A cysteine, the only one in the target, lies on a strand at the site studied here. The target is a winged helix-turn-helix domain-containing protein from Streptosporangiaceae, and the binder is a nanobody. All structures and binding effects are computed, not measured.

Target sequence, possibly a single domain: MREPWPFEKVAAAVIEGIDRGGYEPDEVLPSETEMMEEYGVAKKTVRAAVALLREQGWVCTVPTIGTFVASRDKWPTAS

Starting nanobody: QVQLVESGGGLVQAGGSLRLSCAASGSVSSIQVMGWYRQAPGKERELVAAILIGSGKTYYADSVKGRFTISRDNAKNTVYLQMNSLKPEDTAVYYCAAYLYGERDPYWGQGTQVTVSS

Structure prediction before any mutation:
């Protein structure tokens, strides 16, 4: 069992925030800079985490507006 | 795969109005966000308005707030941009964009020219 990469840990923390109701659908996540500061990681790590979240269906990124939590029916946990 | 077809652009005098339409076809159920961008010569493409398909929440660039309205018709998979009180600085090619679930890059329409004369 390998240890998670830093970006995987950041992604998991965001998912936990979504699951706990800290972020609602269509809510804007913290900026890249805010996430770098919050998690103590480089910009590339934040971008990798967001890319993973987007690929899994948790978020959608729109340039200039930000990264949004996706509709609940699109979340990976929706069946 | 999504295809976007824009219409409604043209030449209008300052103070006038235009309504742009963007019809989406293909994998439309995967669209999470639709919006309008514009690009004037020598400038970067910029977001004008966006609408989240699930909630209907809208976003606008500060330069168009109160003048432009984005809306959609769920039954037709079409979004509209109502542009009122047009100014010469609104002159640009306007592009429809669709952001799909799980994809980084949006799909783009071919663009429609809007020209506002003084």
């Amino acid at each position: 069992m390998r240890e998670p990469w830093p970006f995987e840990k950041v992604a998991a923390a965001v998912i936990e925030g979504i699951d706990r109701g800290g972020y609602e659908p269509d809510e804007v996540l913290p900026s890249e800079t805010e996430m770098m500061e919050e998690y103590g990681v480089a910009k590339k790590t934040v971008r990798a985490a967001v890319a993973l979240l987007r690929e899994q269906g948790w978020v959608c990124t729109v340039p200039t507006i930000g990264t949004f939590v996706a509709s609940r029916d699109k979340w990976p946990t929706a069946s | 795969q999504v295809q976007l077809v824009e219409s409604g652009g043209g030449l209008v005098q300052a103070g006038g109005s235009l309504r742009l339409s963007c019809a989406a076809s293909g994998s439309v159920s995967s669209i999470q966000v639709m919006g309008w961008y514009r690009q004037a010569p020598g400038k970067e493409r910029e977001l004008v308005a966006a609408i989240l398909i699930g909630s209907g929440k809208t976003y606008y660039a500060d330069s168009v707030k109160g003048r432009f309205t984005i809306s959609r018709d769920n039954a037709k998979n079409t979004v509209y941009l109502q542009m009122n009180s047009l100014k010469p600085e609104d002159t640009a090619v306007y592009y429809c964009a669709a952001y799909l679930y799980g994809e980084r890059d949006p799909y783009w329409g071919q663009g429609t020219q809007v020209t506002v004369s003084s």

Numbering runs sequentially along each chain, and every mutation is in the binder.

Step 1 introduces S55N/Y59F in CDR2 and Y99F in CDR3. In silico, affinity is on par with the starting design. Both phenylalanines keep the tyrosines' nonpolar contacts, F59 with target I65 and F68, and F99 with target V62 and P63. Position 55 loses its hydrogen bond to target D26, while binder Q32 gains one, which may compensate.

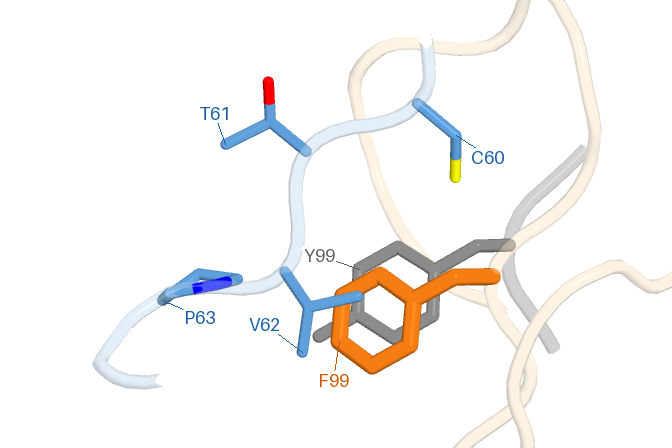
Y99F near target V62 and P63, with the old side chain gray, the new one orange and target residues blue. In every panel, a dashed line is a polar contact in that particular model; some don't hold up in repeat predictions, and the text doesn't count them.

With L52R/Y99R in step 2, predicted binding weakens sharply. The variant cannot be placed reliably. CDR2 residue L52 normally rests against target D26 and F68, and Y99 against target V62 and P63. Charge is plausibly unwelcome on these largely nonpolar surfaces, though neither arginine is tested alone.

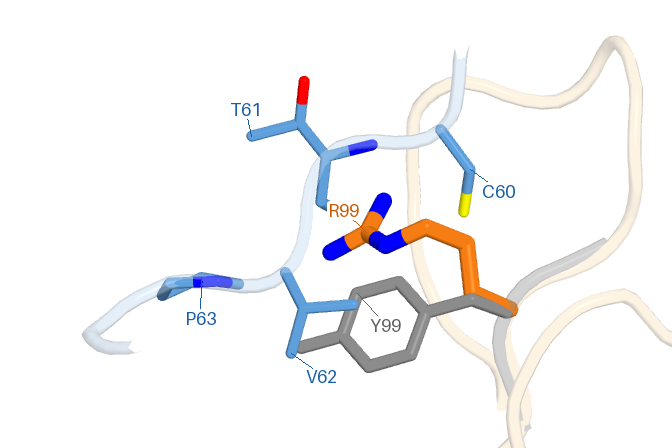
Y99R near target V62 and P63, with the variant overlaid on the earlier design's pose.

The L100P mutant of step 3 looks neutral in the model. Neither leucine nor proline at this CDR3 position touches the target consistently, and the loop appears to tolerate the backbone restriction.

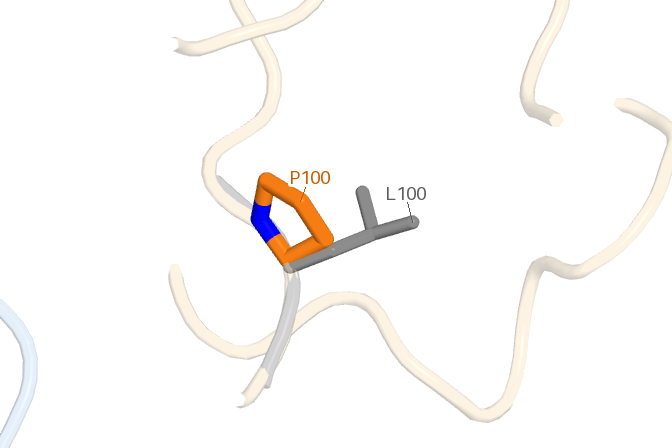
L100P, with no target residue close enough to draw.

Step 4 tests Y99F alone, and the modelled grip is neither tighter nor looser. The ring still meets target V62 and P63, so the hydroxyl seems dispensable.

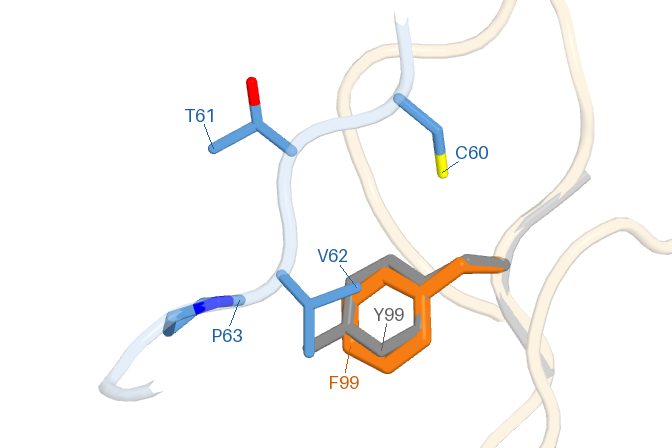
Y99F beside target C60, T61, V62 and P63.

Step 5, S55I/Y99W/Y101I, gives a better binder by prediction. I55 trades a hydrogen bond to target D26 for packing against it. The larger W99 ring reaches target C60 as well as V62 and P63. In CDR3, I101 gives up a hydrogen bond to the target K74 backbone, keeps contact with G57 and K74, and adds A70. CDR1 residue Q32 also gains contact with target A70 and hydrogen bonds to D26 and the S71 backbone. Broader packing may explain the gain, but the credit cannot be divided. This variant becomes the running best.

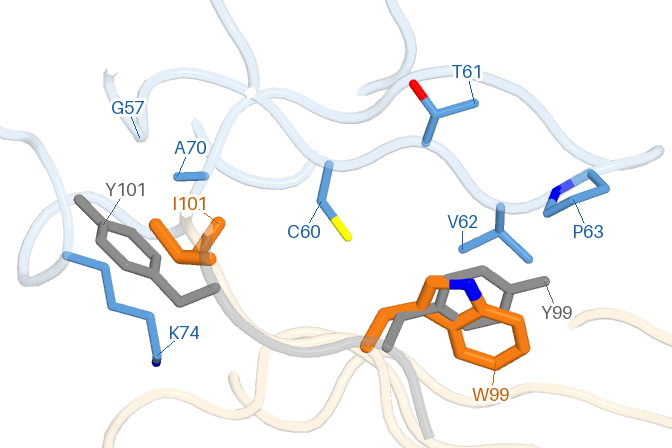
Y99W and Y101I among target G57, C60, V62, P63, A70 and K74.

In step 6, W99F/I101Q, computed affinity declines relative to the running best. F99 falls short of target C60. Q101 forms hydrogen bonds to target S71 but leaves G57, and binder Q32 loses its own hold on S71 and A70. The new polar contacts apparently do not repay these losses.

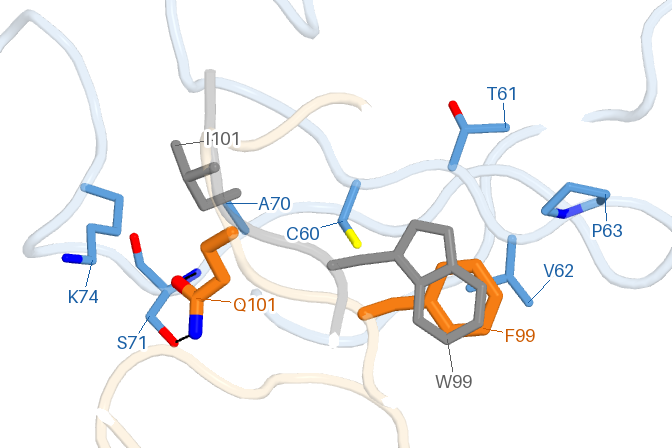
W99F and I101Q near target C60, V62, P63, A70, S71 and K74.

With G102R in step 7, predicted binding improves. The CDR3 glycine only grazes target R54, E55 and G57, whereas arginine lies along Q56 and hydrogen bonds to its backbone. A long hydrogen-bond donor seems suited to this helix end. Binder W99 gains a bond to the target T61 backbone, while Q32 loses one to the V69 backbone. G102R is carried forward.

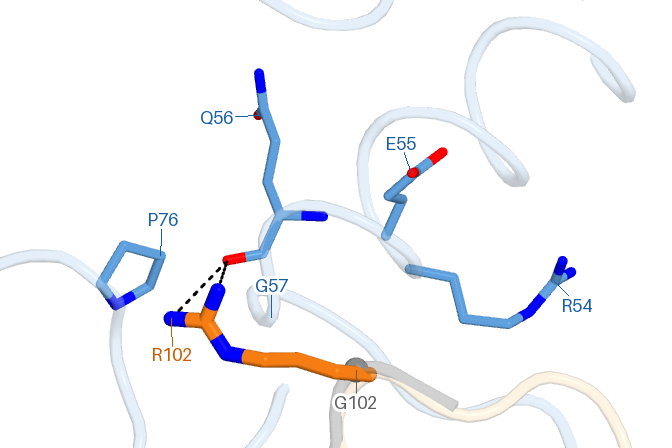
G102R beside target R54, E55, Q56 and G57.

The G54N/Y59F mutant of step 8 looks much like the running best in silico. In CDR2, N54 turns a marginal contact with target S71 into packing and a hydrogen bond, and F59 still covers target I65 and F68. Binder W99 loses its bond to target T61, possibly offsetting any gain.

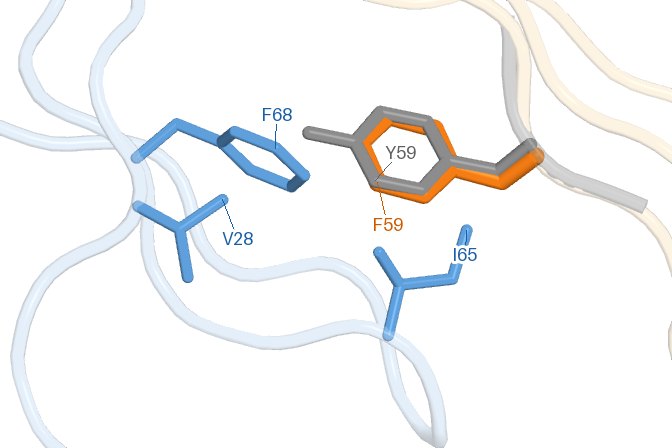
Y59F near target V28, I65 and F68.

In step 9, the I55N/R102Q variant's modelled grip is looser. N55 adds a hydrogen bond to the target D26 backbone, and Q102 bonds to the backbone of target E55 instead of Q56. Binder S29 and Q32 gain contacts with target K74, but Q32 loses bonds to D26 and S71, and W99 its bond to T61. These indirect losses may outweigh the additions.

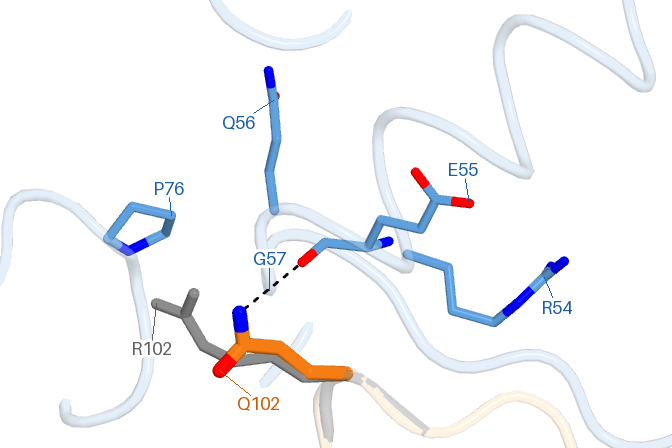
R102Q beside target E55, Q56 and G57.

Step 10, Q32F/I101F/R102G, is predicted to give a far worse binder. No dependable binding geometry emerges. Phenylalanine cannot make Q32's hydrogen bonds to target D26 and S71, and two rings may crowd target A70, which both original residues touch. R102G also reverses an earlier gain.

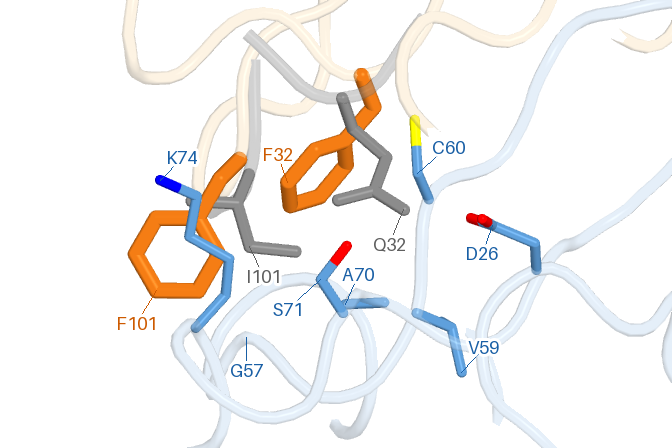
Q32F and I101F near target D26, G57, C60, A70, S71 and K74.

For Q32M/I101R/R104P in step 11, computed affinity falls far below the running best. M32 keeps contact with target C60 and A70 but makes no hydrogen bonds. R101 leaves target A70 and bonds to the K74 backbone, perhaps unfavorably bringing positive charge near that lysine. Binder R102 loses its bond to target Q56. CDR3 position 104 is peripheral before and after, although proline could alter the loop.

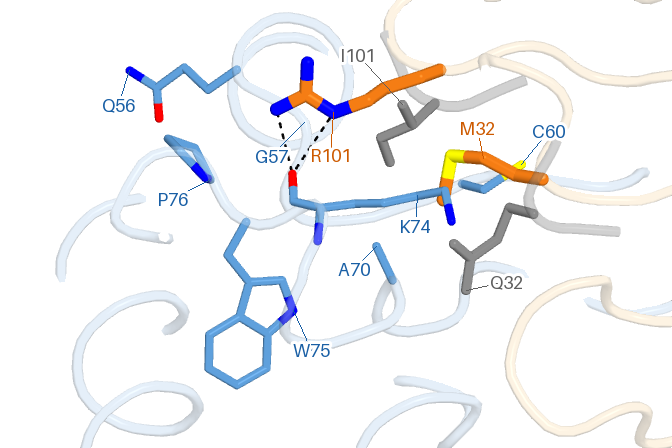
Q32M and I101R near target G57, C60, A70 and K74.

With G54F/R102L in step 12, predicted binding weakens greatly. The model finds no convincing placement. Leucine cannot reproduce the arginine's hydrogen bond to target Q56, and a ring at binder position 54 may be too bulky beside target S71.

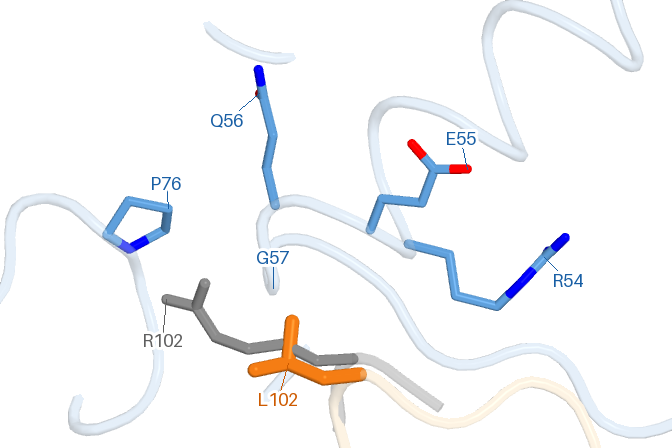
R102L beside target R54, E55, Q56 and G57.

The S29N/Y59I mutant of step 13 looks like a large setback in silico. In CDR1, the N29 backbone bonds to target K74, which serine only brushes. I59 keeps target I65 but loses F68, suggesting that a ring is needed to span both. Binder Q32 also loses its bond to target D26, and W99 its contact with C60.

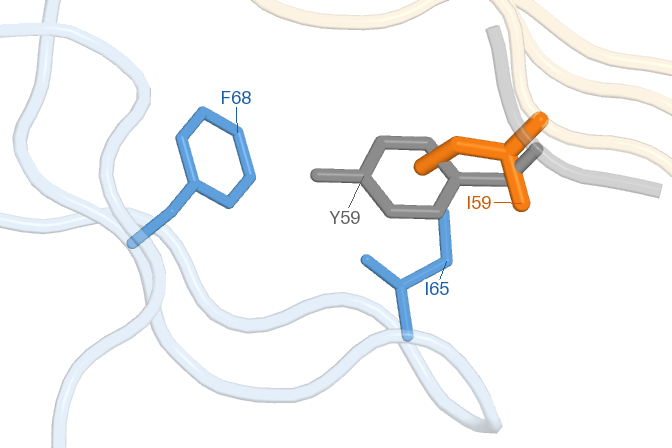
Y59I beside target I65 and F68.

Step 14 applies L100P to the current running best, and the modelled grip is looser. Proline only skims target C60, and leucine has no stable contact, so contacts do not explain the result. The mutation is neutral in step 3, so the loop may be less tolerant with its new neighbors.

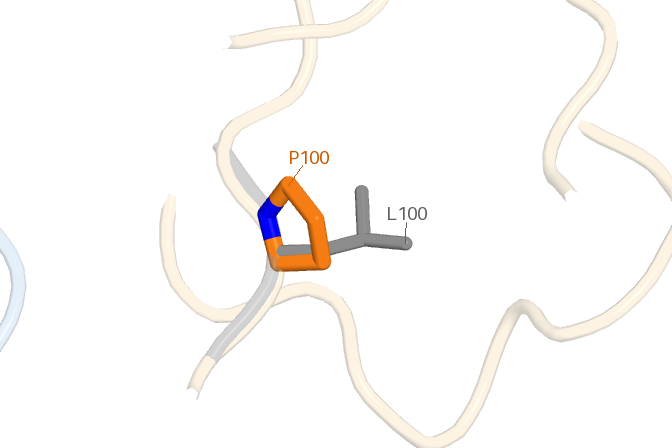
L100P, with no target residue within drawing range.

Step 15, Q32M alone, gives a worse binder by prediction. Methionine retains target C60 and A70 and adds K74, but forfeits the hydrogen bonds to D26 and S71. Binder I101 also loses contact with target A70. The extra packing seems insufficient to replace these interactions.

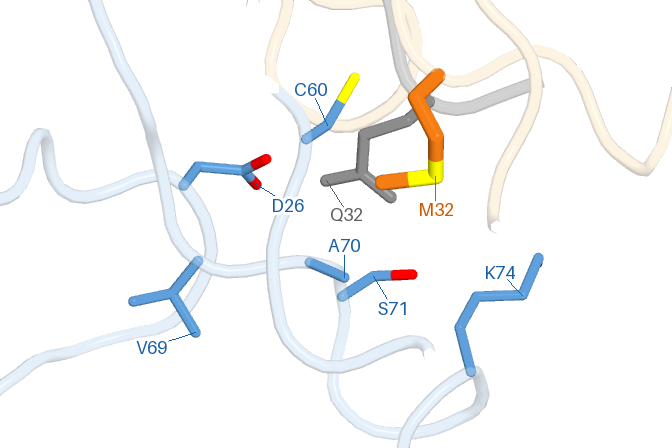
Q32M among target D26, C60, A70, S71 and K74.

In step 16, S30E/I101V/R102M, computed affinity drops steeply. CDR1 residue E30, like the serine before it, hardly reaches target K74 despite their opposite charges. The shorter V101 loses target G57 and A70, and M102 loses the bond to Q56 and most of its packing. Binder Q32 and W99 also lose bonds to target D26 and T61, respectively. Weakened CDR3 contact is a plausible cause.

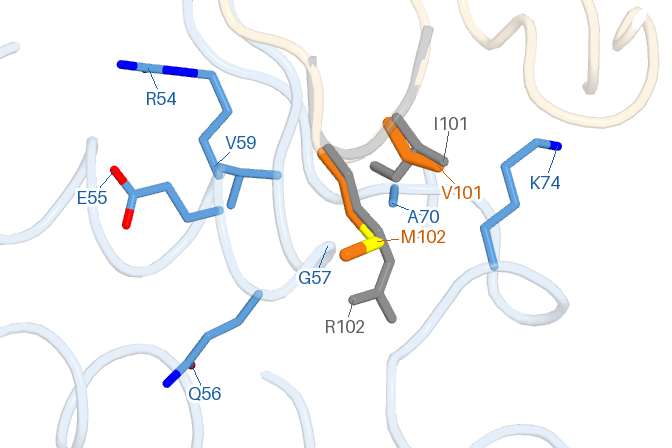
I101V and R102M near target Q56, G57, A70 and K74.

With L52F/I101R in step 17, predicted binding is much weaker. The complex has no trustworthy arrangement. F52 may overfill the space by target D26 and F68, and R101 again puts charge where isoleucine meets target G57, A70 and K74. Either could be responsible.

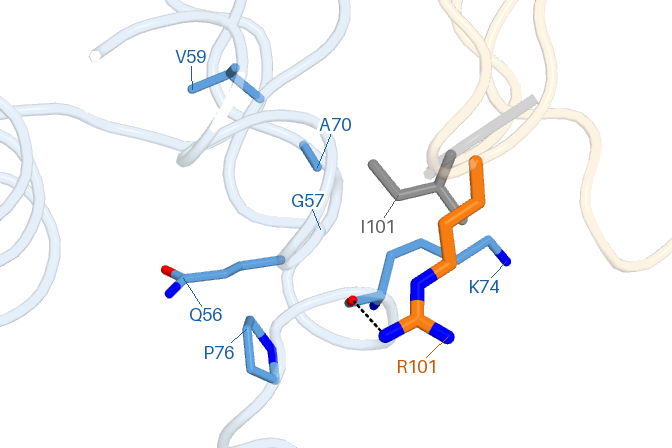
I101R near target G57, A70 and K74.

The Q32M/G54S mutant of step 18 looks like an improvement in the model. M32 lies against target C60, A70, S71 and K74, while S54 hydrogen bonds to target D26 and S71, the partners that glutamine gives up. Binder W99 loses its bond to target T61. Since Q32M alone is unfavorable, G54S makes the difference in this background, probably by taking over the polar role. Both mutations are kept.

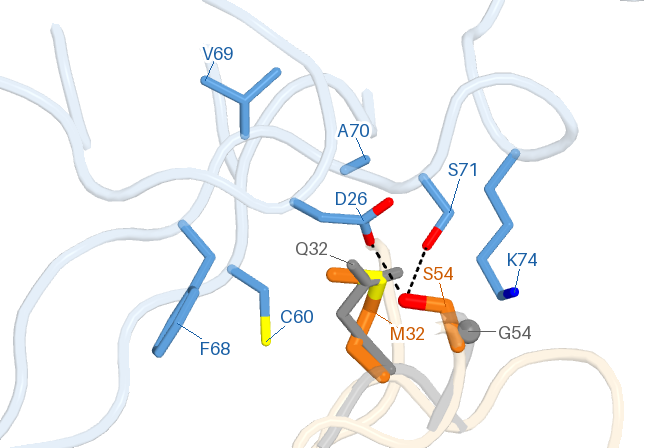
Q32M and G54S among target D26, C60, A70, S71 and K74.

The best design overall is this variant, Q32M/G54S/S55I/Y99W/Y101I/G102R relative to the start. It is predicted to bind far better than the starting nanobody, with a confidently modelled interface.

Final sequence: QVQLVESGGGLVQAGGSLRLSCAASGSVSSIMVMGWYRQAPGKERELVAAILISIGKTYYADSVKGRFTISRDNAKNTVYLQMNSLKPEDTAVYYCAAWLIRERDPYWGQGTQVTVSS

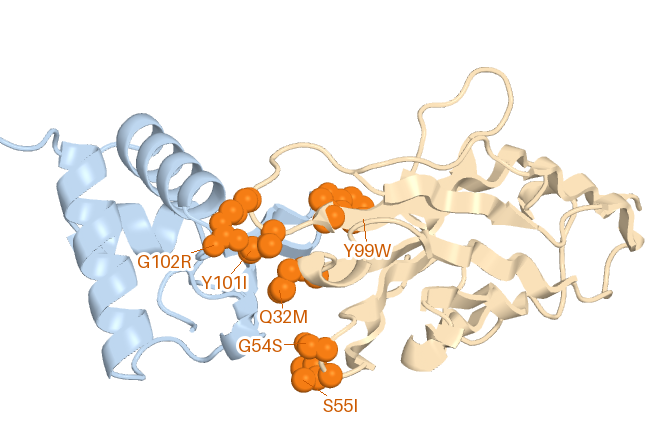
The final complex, with the target pale blue, the binder pale orange and side chains that differ from the start shown as orange spheres.

The predictions favor nonpolar coverage of the target's strands, with a few well-placed polar groups. In the binder, this means a large aromatic at 99 over target V62 and P63, an aromatic at 59 across I65 and F68, and leucine at 52 beside D26 and F68, supported by binder V33 and framework L47. Isoleucine is favored at 101, by target G57, A70 and K74, and at 55, by D26, though neither is tested alone. Position 102 favors arginine against target Q56. Target D26 and S71 appear to need hydrogen-bond partners, supplied by glutamine at 32 or, better, by serine at 54 with methionine at 32.

The predictions disfavor methionine at 32 without that serine, and proline at 100 in the remodelled loop. On evidence from combined mutations only, they also argue against arginine at 52, 99 or 101, phenylalanine at 32, 52, 54 or 101, shortening 101, and removing the ring at 59.